A binder at this site on an archaeal HEPN domain-containing protein faces a mixed chemical problem: the largely helical surface sets greasy isoleucines among acidic, basic and polar side chains. Covering the hydrocarbon is generally favorable, but any polar group buried along with it needs a partner to replace the water it loses.

Target sequence: MDWKNCIQKRIAKEIQVDPNLKKALLMASQKKKDTNRLIPLNDTTASTKICIIYDALREILEATAVIKGYKIYNNECYTSFLKEILKESSWGDQFDSIRIIRNDLNYYGKDITANEAKTILQRMEELEEKIKKKYL

Starting antibody Fv: VH: EVQLVESGGGLVQPGGSLRLSCAASGFTLSYYVIHWVRQAPGKGLEWVAYIDTYEGDTSYADSVKGRFTISADTSKNTAYLQMNSLRAEDTAVYYCARGKVFGPLDYWGQGTLVTVSS VL: DIQMTQSPSSLSASVGDRVTITCRASQSVSIFLAWYQQKPGKAPKLLIYSASKLQSGVPSRFSGSRSGTDFTLTISSLQPEDFATYYCQQYFFSSDKYTFGQGTKVEIK

A model of the two together, with the target as the first chain:
Amino acid sequence: MDWKNCIQKRIAKEIQVDPNLKKALLMASQKKKDTNRLIPLNDTTASTKICIIYDALREILEATAVIKGYKIYNNECYTSFLKEILKESSWGDQFDSIRIIRNDLNYYGKDITANEAKTILQRMEELEEKIKKKYL
Amino acid sequence: EVQLVESGGGLVQPGGSLRLSCAASGFTLSYYVIHWVRQAPGKGLEWVAYIDTYEGDTSYADSVKGRFTISADTSKNTAYLQMNSLRAEDTAVYYCARGKVFGPLDYWGQGTLVTVSS
Amino acid sequence: DIQMTQSPSSLSASVGDRVTITCRASQSVSIFLAWYQQKPGKAPKLLIYSASKLQSGVPSRFSGSRSGTDFTLTISSLQPEDFATYYCQQYFFSSDKYTFGQGTKVEIK
Repeated sequence: MDWKNCIQKRIAKEIQVDPNLKKALLMASQKKKDTNRLIPLNDTTASTKICIIYDALREILEATAVIKGYKIYNNECYTSFLKEILKESSWGDQFDSIRIIRNDLNYYGKDITANEAKTILQRMEELEEKIKKKYL
Repeated sequence: EVQLVESGGGLVQPGGSLRLSCAASGFTLSYYVIHWVRQAPGKGLEWVAYIDTYEGDTSYADSVKGRFTISADTSKNTAYLQMNSLRAEDTAVYYCARGKVFGPLDYWGQGTLVTVSS
Repeated sequence: DIQMTQSPSSLSASVGDRVTITCRASQSVSIFLAWYQQKPGKAPKLLIYSASKLQSGVPSRFSGSRSGTDFTLTISSLQPEDFATYYCQQYFFSSDKYTFGQGTKVEIK
């Protein structure tokens, strides 16, 4: 879904820039990352750890959107926000793949092994750090 | 329109070197990942390497690692494949192709033939 | 590395036939699988991406499906222009390598 449709369908909207919400989202994201470090990676925990880190990444994206004056309600619209508003085509593509993997785990009952999850988690954390460093 | 044009193929002796070029037009190189894919005569497709010029990430097939180097010059909208220590089994048509990061190869060049022969 | 095993290696079919080609991944690739068509002397052409999504300009007689690590390309009614070699390819997020299947040649009976 492109950004124009996200706005027209009210799945994203313009807001007043909110630095306090940005700060709250950064703190929430860090708490999820800290929680994730307390959980060892194995075949039982793998999908849960991906979901926790996905939520931490989404909160970084939400914080970025908020300082740019947007509120985003749908995960597909974070992809178009990255690509069209921030002009981060590579990071948008990376996020879109992460979103698809997370949906595959949550909605289709697919399990993931620790080995499969390890690289996915590393790429998610790398993407988050790059976005945070450049925009936050 | 999106185009990819390979050049630099030719005949080379084993142990020799060649540099292939992939000139892109109709899109900005740094928004995409450029891949090299080769096809030996009468054989299937073999992925060779990719470059993400924005992130600086590269990856290589084990069969070429240490001998081939993929690079790009974003000011010329061109990717390159430097092929060193060439072997007979490197004889193939070399395609460049583009994709999104972790995406399929949506546009391909016409290929350039590399022949490694004594 | 993720190996892609494609079958059959070749098949003969008549115009109008339903044709199926399978591709098995050695481990999960989620939906990150594409199908390509290649005619002699030409570059490959993307047909299907994300396991089942039709690339723009590709006829609707082509379809793709996924069951776990098994992927199928189907041509519902084979046309004269569909005689070609077909390749699957994984582009899974955790893989640094974009491996192809061995190919399936579809020939006129």

All structures and binding outcomes here are computed predictions, and none comes from an assay. H: and L: mark the binder's heavy and light chains, each numbered sequentially, while target residues have no prefix. Each design is made from the best so far, called the reference, and compared with it.

## Design 1: H:Phe102 to Trp

H:Phe102, in CDR-H3, rests against the target's Gln94, Ser97 and Arg123. In the model, does Trp here tighten or loosen the complex?

Result: It tightens the modelled complex, and this design becomes the reference. Trp keeps those neighbors and reaches Ile98, so its larger ring probably buries more hydrophobic surface. Elsewhere, the H:Asp52 hydrogen bond to Ser90 and the L:Asp96 salt bridge to Arg123 disappear, as does a potentially repulsive approach of H:Lys100 to Lys83.

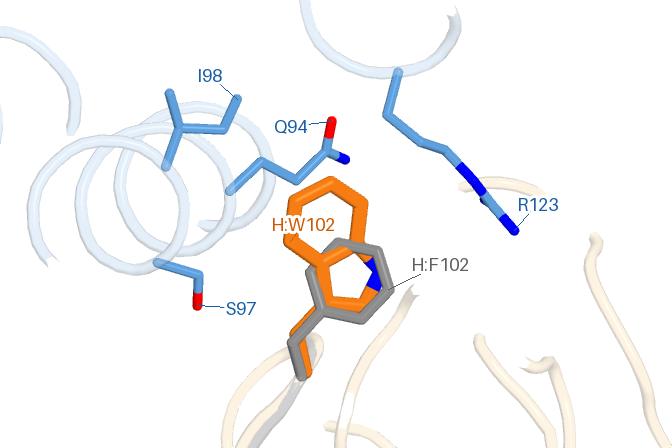
H:Phe102 to Trp, with the old side chain gray, the new one orange, and target residues Gln94, Ser97, Ile98 and Arg123 blue. Here and below, any dashes link polar atoms that lie close in one sampled model; the text goes by what most predictions agree on, which may be fewer bonds.

## Design 2: L:Phe93 to Gln

L:Phe93, in CDR-L3, sits among Ser97, Ile101, Ile120 and Arg123. With Gln instead, is the binder predicted to attach better than before?

Result: No, it is predicted to attach far less well, and Phe stays. The model finds no reliable placement for the variant. A polar amide is probably a poor substitute for a ring covering isoleucines.

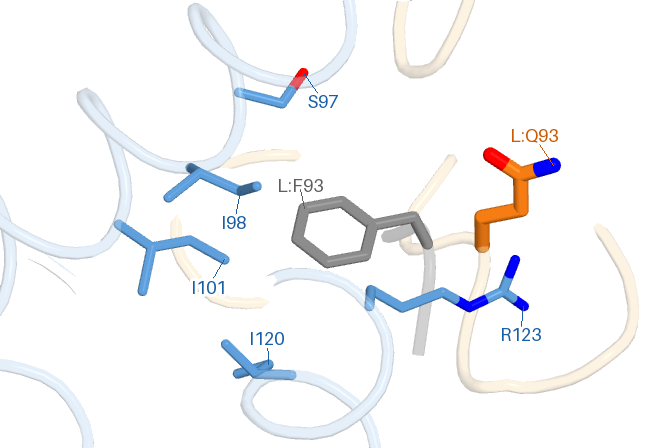
L:Phe93 to Gln, overlaid on the reference pose beside Ser97, Ile98, Ile101, Ile120 and Arg123.

## Design 3: H:Lys100 to His

H:Lys100, in CDR-H3, lies against Asp93. Is the His variant expected to bind less well than the reference?

Result: Yes, predicted binding is much weaker, so Lys stays. No trustworthy pose emerges. His is shorter and mostly neutral, and may suit this acidic neighbor less than a flexible, positive Lys does.

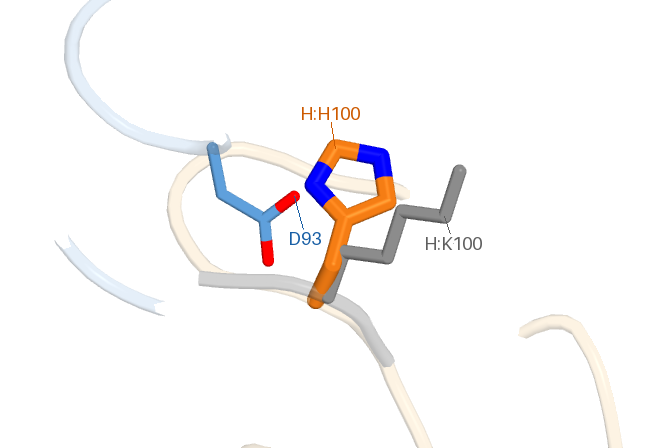
H:Lys100 to His, overlaid on the reference pose beside Asp93.

## Design 4: H:Glu55 to Tyr

H:Glu55, in CDR-H2, hydrogen-bonds to Ser90, Trp91 and Gln94 and forms a salt bridge with Lys130. Does Tyr bring stronger predicted binding?

Result: No, computed binding weakens, and Glu stays. Tyr touches and hydrogen-bonds to Trp91 but gives up the other partners. H:Tyr54 and H:Val101 also lose some packing, and H:Lys100 nears Lys83 again. A neutral phenol apparently cannot hold together this carboxylate's polar network.

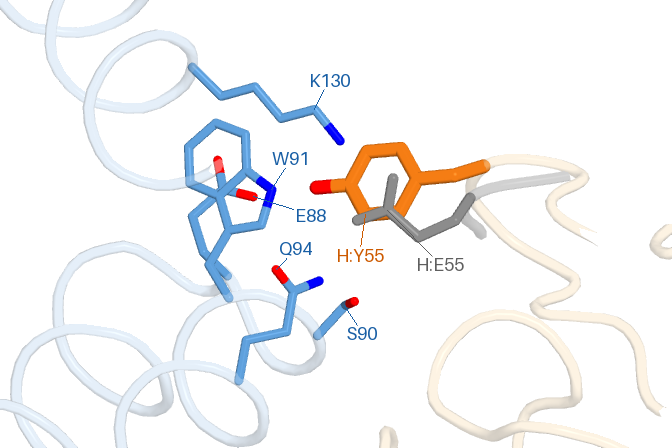
H:Glu55 to Tyr, with Glu88, Ser90, Trp91, Gln94 and Lys130.

## Design 5: H:Lys100 to Thr

When H:Lys100, the neighbor of Asp93, becomes Thr, how does the binder compare with the reference?

Result: It is predicted to bind worse, and the mutation is dropped. Thr hydrogen-bonds to Asp93 and also touches Ser89 and Ser90, but the pose shifts. H:Tyr32 and the H:Val101 backbone gain hydrogen bonds, while H:Tyr54 loses its bond to Glu88 and H:Glu55 its bond to Ser90. The new bonds seem not to repay the loss of Lys's length and charge.

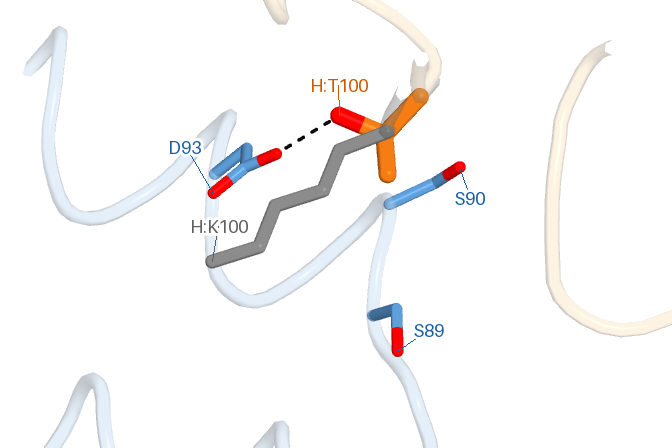
H:Lys100 to Thr near Ser89, Ser90 and Asp93, with the old binder overlaid on the new pose.

## Design 6: L:Ser94 to Leu

L:Ser94, in CDR-L3, touches Thr119. Does Leu tighten or loosen the modelled complex?

Result: Neither; predicted binding is about the same, and Ser stays. Leu reaches Glu116 and Ile120 as well as Thr119. These added contacts bring no evident gain, perhaps because the surroundings are partly polar.

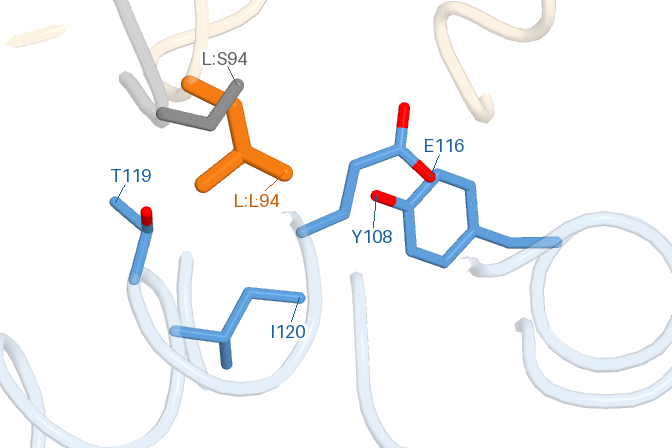
L:Ser94 to Leu, with Tyr108, Glu116, Thr119 and Ile120.

## Design 7: L:Phe92 to Val

L:Phe92, also in CDR-L3, leans on Ile101 and Ile120. After mutation to Val, does the modelled binder attach better?

Result: No, it is predicted to attach about as before, and the reference stands. Val makes no lasting target contact, and H:Val101 loses its hold on Asp93. The contacts do not explain why these losses cost so little.

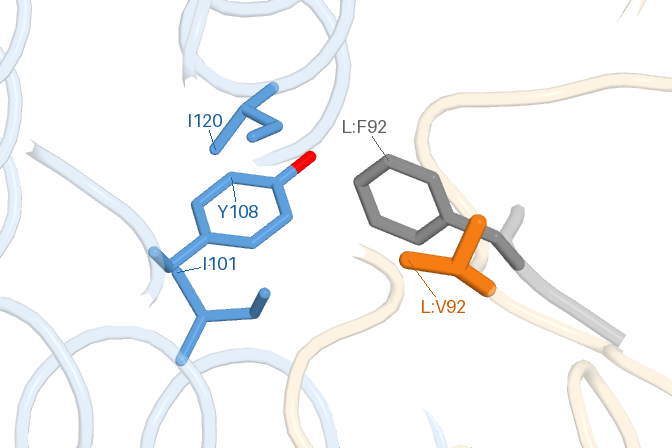
L:Phe92 to Val, with Ile101, Tyr108 and Ile120.

## Design 8: L:Gln27 to Glu

L:Gln27, in CDR-L1, only grazes Glu116. Is the Glu variant predicted to bind less well than the reference?

Result: Yes, less well in the model, so Gln stays. Glu finds no stable partner. L:Ser28 gains contact with Glu116, but L:Ser30 loses its hydrogen bond to Asp104, and L:Phe32 and L:Phe92 slip off Ile100 and Ile101, respectively. Added negative charge near an acidic patch may unsettle the light chain's fit.

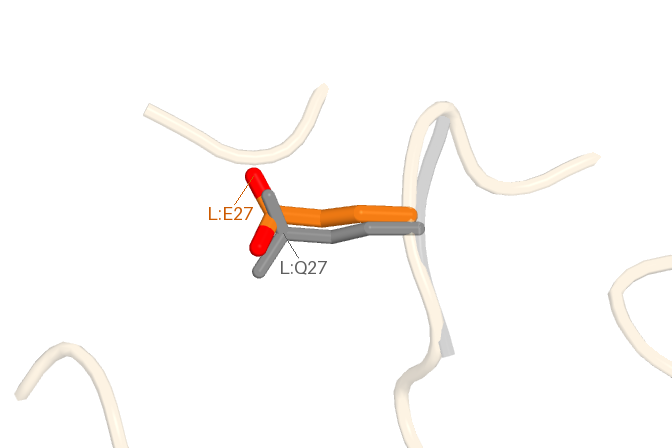
L:Gln27 to Glu, with the old binder overlaid on the new pose and no target residue near enough to draw.

## Design 9: H:Lys100 to Ala

Ala trims the H:Lys100 side chain, which lies along Asp93, to a methyl group. Does this strengthen computed binding?

Result: No, predicted binding weakens greatly, and Lys is kept. Ala scarcely reaches Asp93, and hydrogen bonds vanish from H:Tyr54 to Glu88 and from H:Glu55 to Ser90 and Trp91. Together with His and Thr, this suggests that a long, positive side chain helps seat the heavy chain, though length and charge are not tested separately.

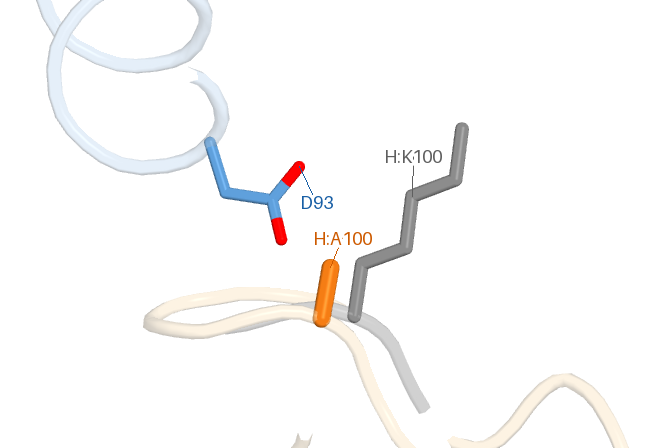
H:Lys100 to Ala, beside Asp93.

## Design 10: L:Ser28 to Lys

L:Ser28, in CDR-L1, hydrogen-bonds through its backbone to Glu116. With Lys here, how does the binder compare with the reference?

Result: It is predicted to bind better and becomes the reference, carrying H:Trp102 along. In place of the old bond, Lys hydrogen-bonds to the backbone of Asp111. Its reach probably allows this, and its charge may suit the acidic surroundings.

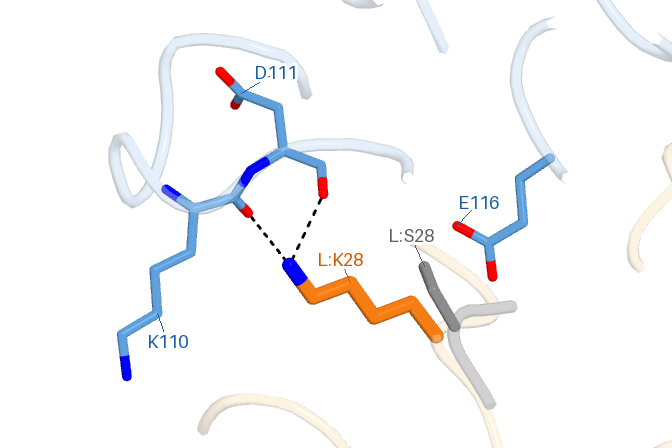
L:Ser28 to Lys, with Lys110, Asp111 and Glu116.

## Design 11: L:Phe32 to Leu

L:Phe32, in CDR-L1, spans Ser97, Ile100 and Ile101. In the model, does Leu make the complex tighter or looser?

Result: The modelled complex loosens, and Phe stays. Leu retains only Ile101. Hydrophobicity alone seems insufficient where a broad, flat ring can cover adjacent helical turns.

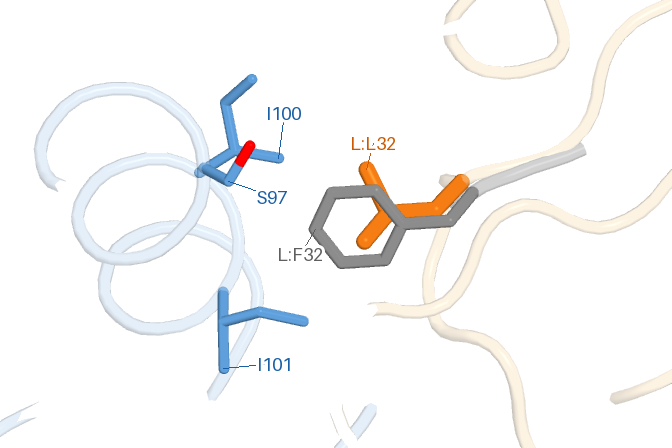
L:Phe32 to Leu, with Ser97, Ile100 and Ile101.

## Design 12: H:Trp102 to Phe

H:Trp102 contacts Gln94, Ser97, Ile98 and Arg123. Is the binder expected to attach better with Phe restored?

Result: No, it attaches less well in the model, so Trp remains. Phe loses Ile98, and although H:Tyr31 and H:Asp52 gain hydrogen bonds, H:Tyr54 and L:Phe92 lose some packing. The reversal supports the inference that reaching Ile98 matters.

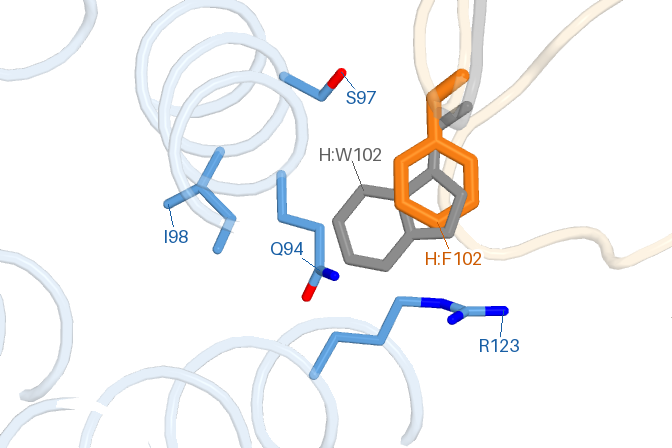
H:Trp102 to Phe, with Gln94, Ser97, Ile98 and Arg123.

## Design 13: L:Ile31 to Leu

L:Ile31, in CDR-L1, rests on Ile100. Does its isomer Leu give stronger predicted binding than the reference?

Result: Yes, computed binding strengthens, and this becomes the reference. Leu keeps Ile100 and also meets Asp104. Moving the branch one carbon outward probably fits the same bulk more closely to the helix.

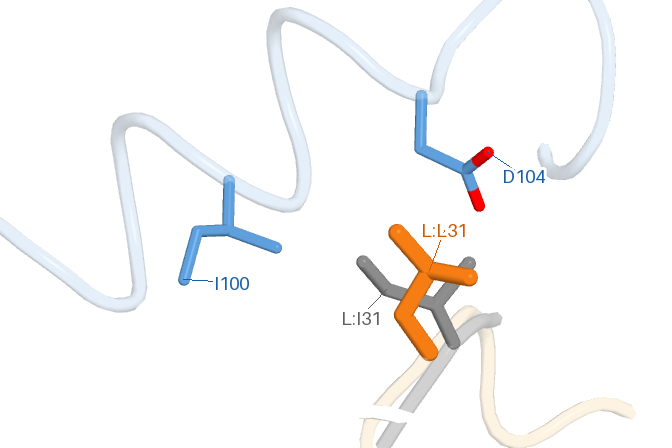
L:Ile31 to Leu, with Ile100 and Asp104.

## Design 14: H:Tyr54 to Val

H:Tyr54, in CDR-H2, hydrogen-bonds to Glu88 and lies against Ser90 and Trp91. How does the Val variant compare with the reference?

Result: It is predicted to bind comparably, and Tyr stays. Val merely brushes Ser90, and H:Glu55 loses its bond to Gln94. The tyrosine's contacts apparently add little net benefit.

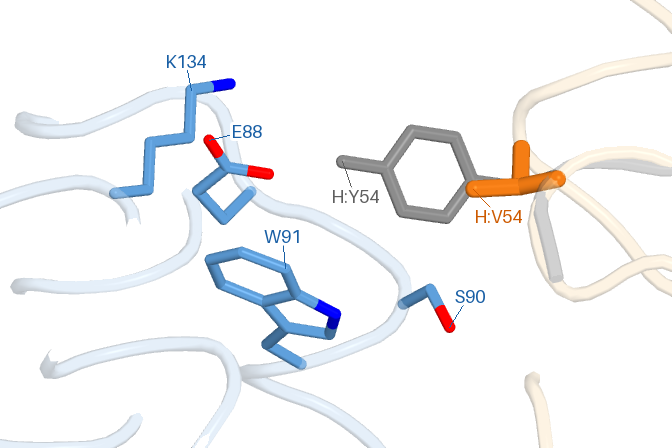
H:Tyr54 to Val, with Glu88, Ser90, Trp91 and Lys134.

## Which design is best overall?

Design 13, combining H:Phe102 to Trp, L:Ser28 to Lys and L:Ile31 to Leu, is predicted to bind far better than the start, with a confidently modelled interface.

Final sequence: VH: EVQLVESGGGLVQPGGSLRLSCAASGFTLSYYVIHWVRQAPGKGLEWVAYIDTYEGDTSYADSVKGRFTISADTSKNTAYLQMNSLRAEDTAVYYCARGKVWGPLDYWGQGTLVTVSS VL: DIQMTQSPSSLSASVGDRVTITCRASQKVSLFLAWYQQKPGKAPKLLIYSASKLQSGVPSRFSGSRSGTDFTLTISSLQPEDFATYYCQQYFFSSDKYTFGQGTKVEIK

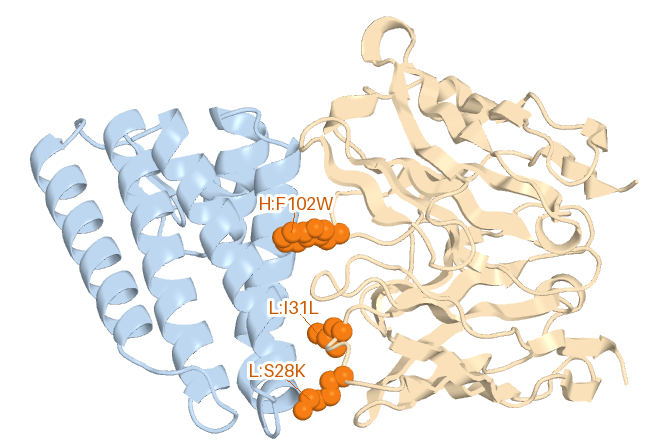
The final complex, with the target pale blue, the binder pale orange and the mutated side chains as orange spheres.

## What does this target want from a binder?

The predictions favor aromatic rings over the isoleucine patch: H:Trp102 reaching Ile98, L:Phe93 against Ile98, Ile101 and Ile120, and L:Phe32 across Ile100 and Ile101. Beside them, Leu suits position L:31 better than Ile.

Around that core, they favor complementary charge. H:Glu55 pairs with Lys130 within a hydrogen-bond network, and H:Lys100 lies along Asp93. In the final model, L:Lys28 bonds to the Asp111 backbone, touches Tyr108 and forms a salt bridge with Glu116. L:Ser30 and L:Arg66 engage Asp104, though neither is tested by mutation.

Positions H:54, L:92 and L:94 each tolerate the one substitution tried, so contact alone does not show that a residue matters. The changes to avoid, by these predictions, are smaller or polar replacements for the key rings, shorter neutral residues at H:100, loss of the carboxylate at H:55, and negative charge at L:27.